Biochemist: The target is 3-dehydroquinate dehydratase from Chloroflexota, with this sequence: MKVQVIHGLGMDMRGIENIEIFGPMKLDEYNVRIREFADAVNIEVSIFHSNDQSEIINVLNQASELNYSGVLFNPAGFMQGFPEIGEAIKLMQIPVYELHSTNPVSRGRVSDLLKYCSGSITGFGVDGYRIGLSAIAHANKTQKP

The starting minibinder has this sequence: NKKSIELEEKEEELIQEYRKEVRKLVRELQRATSEEEIKRIQEEIRELSSEFHEEKREIKKQA

Modelled complex:
Amino acid sequence: MKVQVIHGLGMDMRGIENIEIFGPMKLDEYNVRIREFADAVNIEVSIFHSNDQSEIINVLNQASELNYSGVLFNPAGFMQGFPEIGEAIKLMQIPVYELHSTNPVSRGRVSDLLKYCSGSITGFGVDGYRIGLSAIAHANKTQKP
Amino acid sequence: NKKSIELEEKEEELIQEYRKEVRKLVRELQRATSEEEIKRIQEEIRELSSEFHEEKREIKKQA
Repeated sequence: MKVQVIHGLGMDMRGIENIEIFGPMKLDEYNVRIREFADAVNIEVSIFHSNDQSEIINVLNQASELNYSGVLFNPAGFMQGFPEIGEAIKLMQIPVYELHSTNPVSRGRVSDLLKYCSGSITGFGVDGYRIGLSAIAHANKTQKP
Repeated sequence: NKKSIELEEKEEELIQEYRKEVRKLVRELQRATSEEEIKRIQEEIRELSSEFHEEKREIKKQA
């Protein structure tokens, strides 16, 4: 079972900028925790970050073409104003789950991508990846003949 | 093969400048408090991305 984790616009600045909003955990620390969570449920993960929407779209398409079990996508700054990412998600043959470590709605930011996603996990910090990986693992077992 | 090396260096400079400019805009986006300011910064990021990919394509045509 293989899952694509995607970190979007500005995730490379976590733990460096705007710590009062997003907390002190750096992207490398997120990735260590994500790999630990994936190992706990016997999932192979690929982790990708880009601040460029074309690279995000390419990785989404690749995960779908390779028939991965799902995508955990924290769009961060890509959550609004980048409709081509939304169109790519709409065409996906595998589930995409939108993640945020905080609750962006409480800051007045509503995702343009969520209507195309299979679901979302917000406000659990890094533990959102454990929740998302567990959900994908469970859904795959219940759908597998 | 000197031309190929020069084009690779030009592309790398373009990529590094793009990354630098995007980070500046993302820093502002994360601090923005009004919907108008957020939309303006998002438009700037989209325009910067479009310009970057156009310039990158022009370099690749010369390779």

Structural biologist: All the structures and binding effects here are inferred by computation, not measured.

Biochemist: What does the binder mutation V26F do?

Structural biologist: V26, on helix 1, rests against the target's L9 and M13. With phenylalanine there, predicted affinity falls sharply. The variant has no reliable pose from which to read contacts, but a compact valine plausibly fits this hydrophobic spot where a rigid ring cannot. The starting sequence remains the working design.

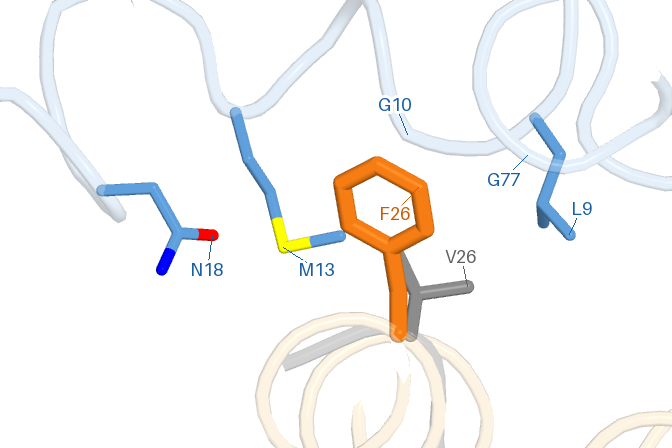
V26F near target L9, G10, M13, N18 and G77, with the old side chain in gray, the new one in orange and target residues in blue. Each close-up shows one of several predicted models, with close polar atoms joined by dashes; the description keeps to bonds found in a majority of the models.

Biochemist: What about H53Y, on helix 2?

Structural biologist: H53 lies against the target's D52 and hydrogen-bonds to it. The variant is predicted to bind much more weakly, and its placement is uncertain. Tyrosine can also donate a hydrogen bond, but its hydroxyl reaches farther and may overshoot the carboxylate. Histidine stays.

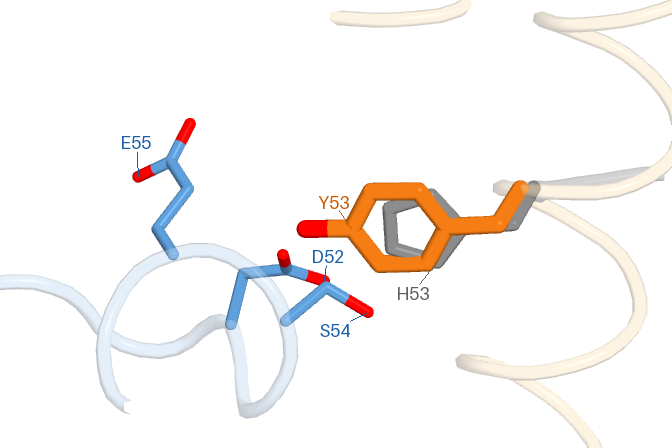
H53Y, with the variant laid onto the earlier design's pose, beside target D52, S54 and E55.

Biochemist: How does R23Y fare?

Structural biologist: R23, on helix 1, forms a salt bridge with the target's D12. The modelled interaction gets weaker, so arginine is retained. No dependable pose emerges, though a stiff, neutral ring probably suits this acidic neighbor less well than a flexible, positive side chain.

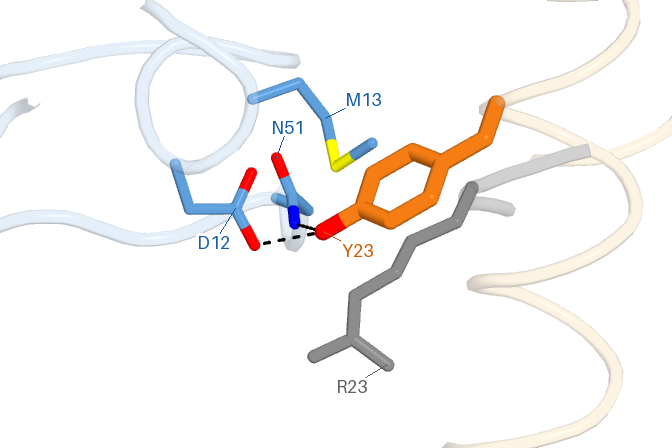
R23Y with target D12, M13 and N51.

Biochemist: And the same substitution farther along helix 1, R31Y?

Structural biologist: R31 makes a salt bridge to the target's E17 and a hydrogen bond to its N18. This mutation is expected to reduce affinity greatly and is set aside. The new contacts cannot be established, but a bulky ring may be hard to accommodate beside that target loop.

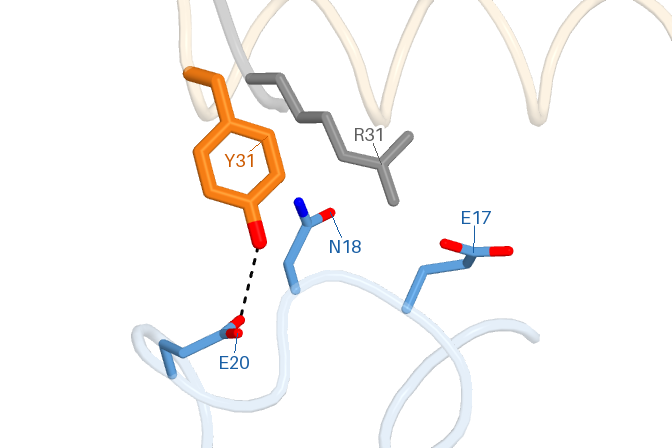
R31Y beside target E17, N18 and E20.

Biochemist: What happens with A32G, in the loop between the binder's helices?

Structural biologist: A32 hydrogen-bonds through its backbone to the target's R109. Predicted affinity falls, and alanine stays. Glycine preserves that bond, but binder Y18 loses its hydrogen bond to target D52, and binder R31 switches its salt bridge from target E17 to E20. Glycine's extra backbone freedom may loosen the turn that positions the helices.

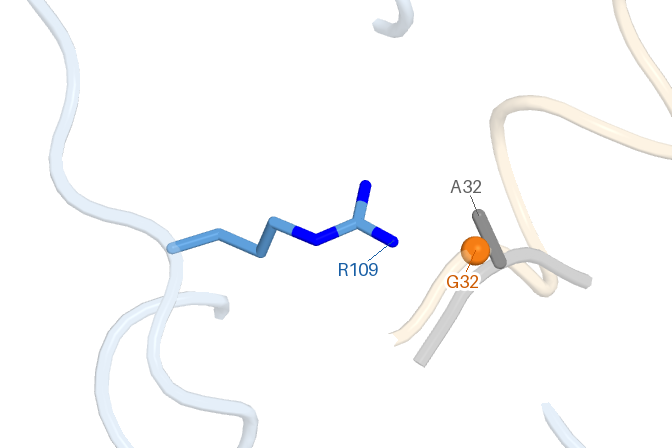
A32G and target R109.

Biochemist: Back at position 31, what does R31H give?

Structural biologist: It again replaces the arginine that pairs with the target's E17 and N18. The variant is far inferior by the score and cannot be placed with confidence. Histidine, like tyrosine, carries a ring close to the backbone, so shape may be their shared difficulty. The working design is unchanged.

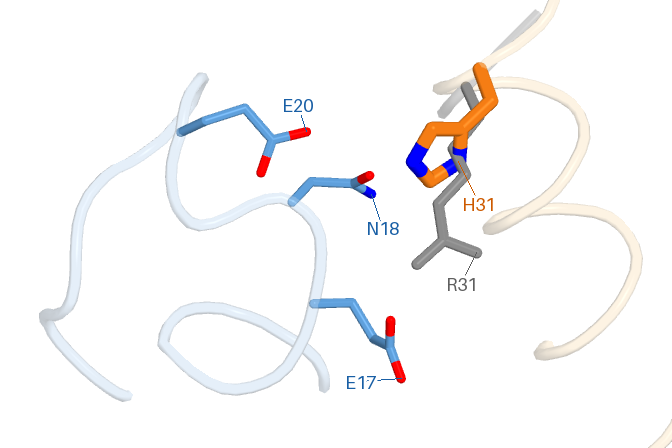
R31H near target E17, N18 and E20.

Biochemist: What comes of Q42I?

Structural biologist: Q42, on helix 2, leans on the target's Q80 and hydrogen-bonds to its backbone. The variant is predicted to bind more tightly and becomes the working design. Isoleucine gives up the hydrogen bond but nestles against target Q80, G81 and F82.

Elsewhere, binder Y18 loses its hydrogen bond to target D52, binder R23 loses its salt bridge to target D12, and binder R31 trades target E17 for E20. Broader nonpolar packing seems to outweigh those losses.

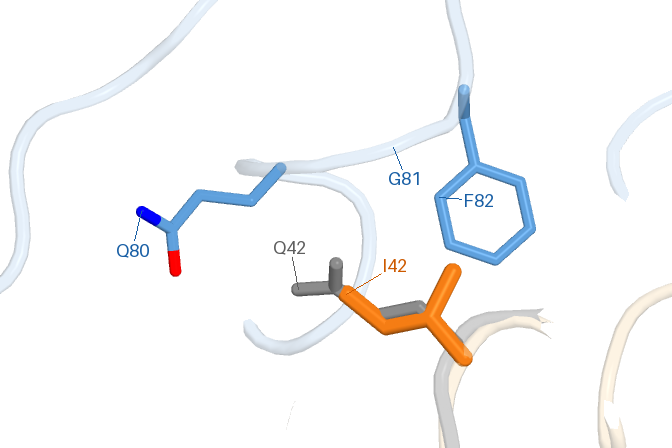
Q42I with target Q80, G81 and F82.

Biochemist: With I42 in place, what does V26W do?

Structural biologist: V26 still sits against the target's L9 and M13. The modelled interaction gets much weaker, and no trustworthy pose is found. Tryptophan and phenylalanine are both hydrophobic and both much larger than valine, which points to a shortage of room. Valine is kept.

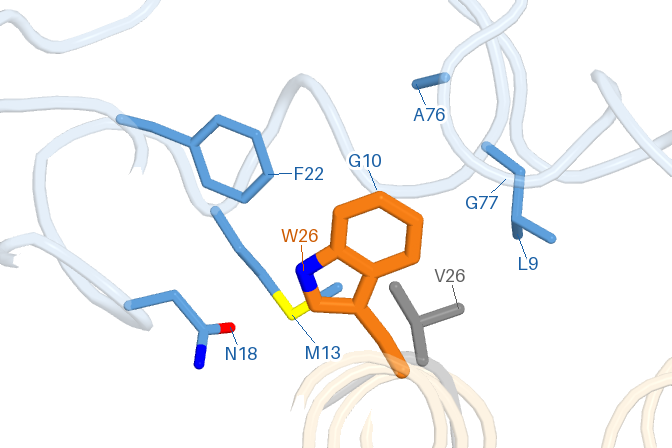
V26W among target L9, G10, M13, N18, F22, A76 and G77.

Biochemist: How about S49R, on helix 2?

Structural biologist: S49 only grazes the target's D52. Predicted affinity falls steeply, so serine remains. Arginine could in principle pair with that aspartate, but the variant has no well-defined position on the target. My inference is that so long a side chain crowds the interface despite its complementary charge.

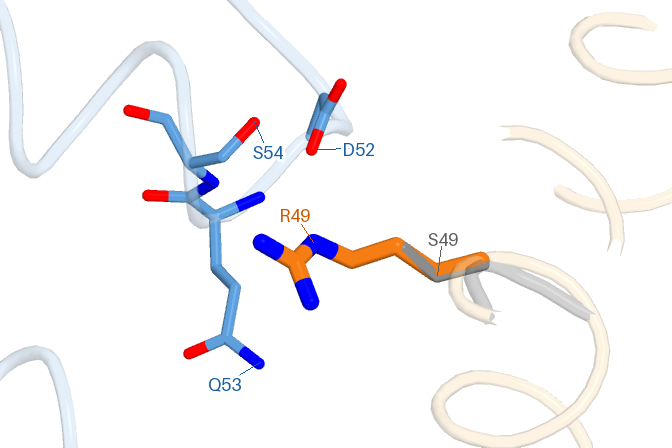
S49R, with the variant superimposed on the earlier design's pose, near target D52, Q53 and S54.

Biochemist: What is the effect of F52Q?

Structural biologist: The binder's F52, on helix 2, has no consistent contact with the target in this design. Predicted affinity is essentially unchanged. Glutamine brushes target D52, and binder Y18 gains a hydrogen bond to the backbone of target N51, but these additions apparently count for little. Phenylalanine stays.

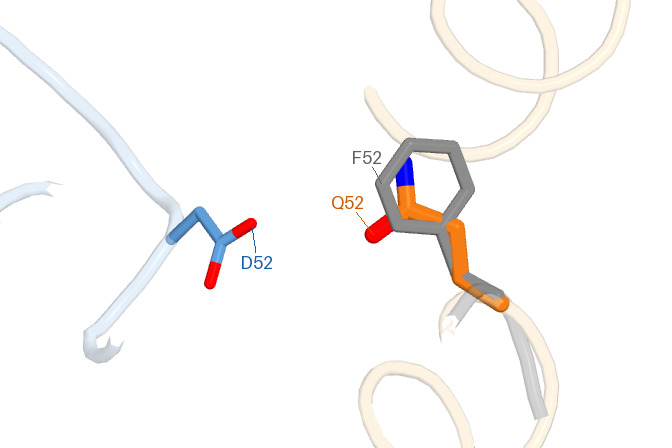
Binder mutation F52Q beside target D52.

Biochemist: What about reversing a charge with R19D?

Structural biologist: R19, on helix 1, has no regular partner on the target. The mutation is expected to enhance affinity and joins Q42I in the working design. The aspartate hydrogen-bonds to target N51. Binder Y18 also settles against N51 and bonds to its backbone, while binder R23 recovers its salt bridge with target D12. A carboxylate can accept a hydrogen bond from asparagine, which may steady this whole stretch of helix.

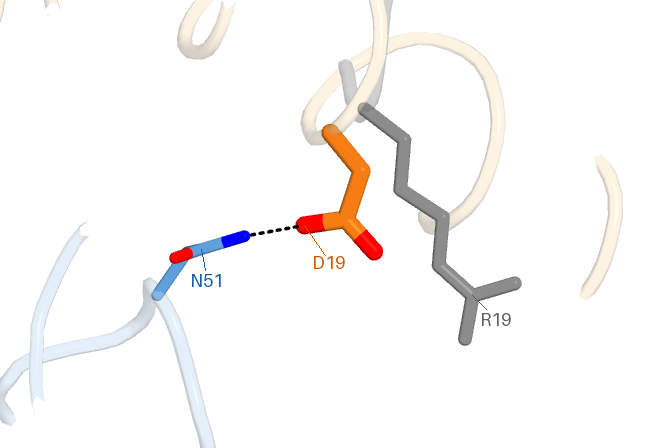
R19D and target N51.

Biochemist: And I15K, one helical turn earlier?

Structural biologist: I15 makes no sustained contact with the target. The variant is superior by the score, so K15 is carried forward too. Lysine only skims target S50, D52 and E55, and such light contacts do not explain the gain by themselves. Its positive charge may be attracted to the two acidic residues without forming a fixed salt bridge.

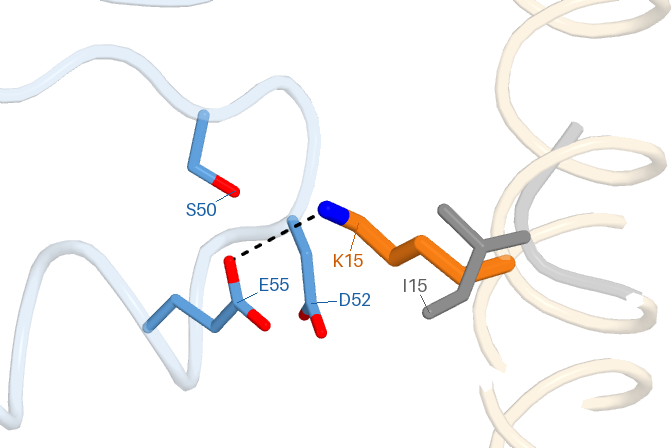
I15K near target S50, D52 and E55.

Biochemist: What does T33D do in the binder's loop?

Structural biologist: T33 has no lasting contact with the target. The modelled interaction stays about as strong, and the mutation is not adopted. Aspartate finds no partner either, so the position is probably too remote for this swap to matter.

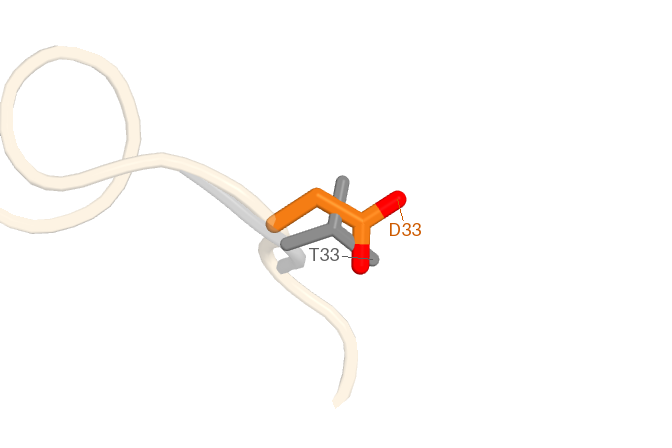
T33D, with no target residue close enough to be drawn.

Biochemist: Returning to binder position 52, how does F52Y compare?

Structural biologist: In the current working design, F52 rests on the target's D52. The variant is predicted to bind about as tightly, and F52 is retained. Tyrosine makes only glancing contact with D52. Since glutamine also changes little, this position appears tolerant.

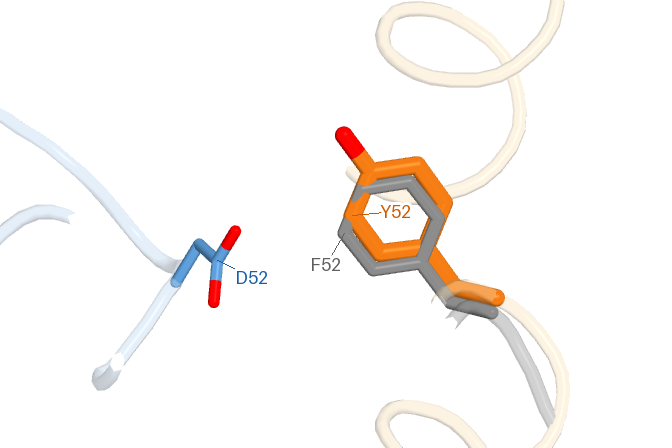
Binder mutation F52Y next to target D52.

Biochemist: What happens with K15Y?

Structural biologist: K15 lightly touches the target's S50, D52 and E55. This mutation is expected to reduce affinity substantially, so lysine stays. Tyrosine does hydrogen-bond to the backbone of target N51. However, binder V22 loses its packing against N51, binder I42 loses target F82, and binder D19 comes close to the similarly charged target D12. Accommodating the ring may shift the binder, at a cost the new bond cannot repay.

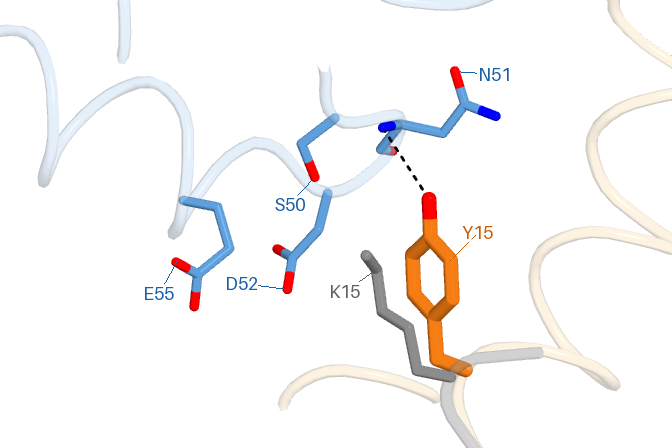
K15Y with target S50, N51, D52 and E55.

Biochemist: How does R31M turn out?

Structural biologist: By now, R31 only brushes the target's N18 and R109. Predicted affinity holds roughly level, and arginine remains. Methionine makes faint contact with target N18, E20, I21 and R109. A flexible chain may fit where the rings of tyrosine and histidine do not, though those variants come from the starting design, where R31 has a salt bridge to lose.

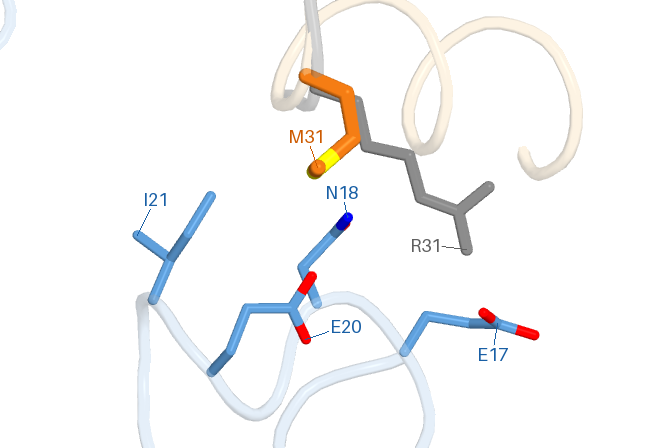
R31M near target E17, N18, E20 and I21.

Biochemist: What about lengthening a side chain with D19E?

Structural biologist: D19 hydrogen-bonds to the target's N51. The variant is comparable by the score, so aspartate is kept. Glutamate preserves the bond and adds packing against N51, but its negative charge also lies near target D12. The extra contact and the repulsion may cancel.

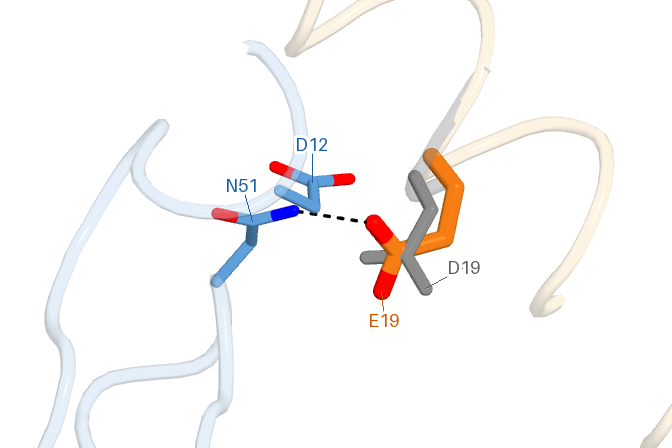
D19E with target D12 and N51.

Biochemist: Which design is best overall?

Structural biologist: The one combining Q42I, R19D and I15K. It is predicted to bind far more tightly than the starting design, and its interface is modelled with confidence.

Its sequence is: NKKSIELEEKEEELKQEYDKEVRKLVRELQRATSEEEIKRIIEEIRELSSEFHEEKREIKKQA

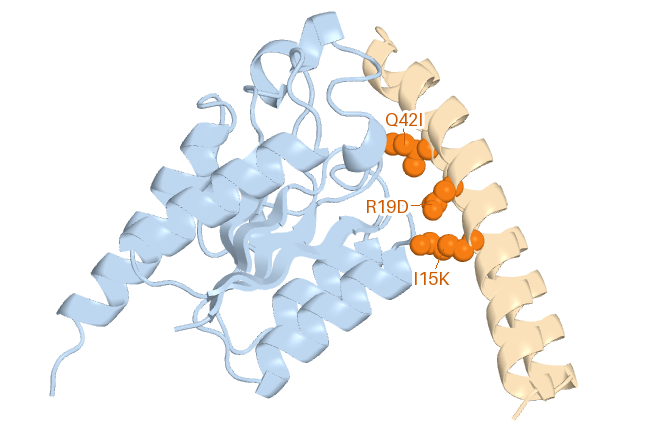
The whole final complex, with the target in pale blue, the binder in pale orange and the side chains changed by I15K, R19D and Q42I as orange spheres.

Biochemist: So what does this target want from a binder?

Structural biologist: The predictions favor a closely fitted aliphatic core. Binder V22, V26 and I45 gather around target L9, with V26 also meeting target M13 and I45 meeting target F82. At binder position 42, isoleucine is preferred to glutamine against the target loop from Q80 to F82.

Around that core, they favor matched polar groups. Binder R23, R27 and R46 form salt bridges with target D12, E17 and E84, respectively. Target N51 takes hydrogen bonds from binder Y18 and from aspartate or glutamate at position 19. Target D52 pairs with binder H53, and lysine suits nearby binder position 15. Target R109 is held by the backbone of binder L29 and A32 and the side chain of binder I38. Several of these positions are never varied, so their roles rest on modelled contacts alone.

On the binder, the predictions argue against large aromatics at 26, arginine at 49, glycine at 32, tyrosine at 15, 23 or 53, and tyrosine or histidine at 31. Positions 33 and 52 tolerate the substitutions tried. Overall, they favor snug nonpolar packing and complementary polar contacts, without added bulk where the surfaces already meet.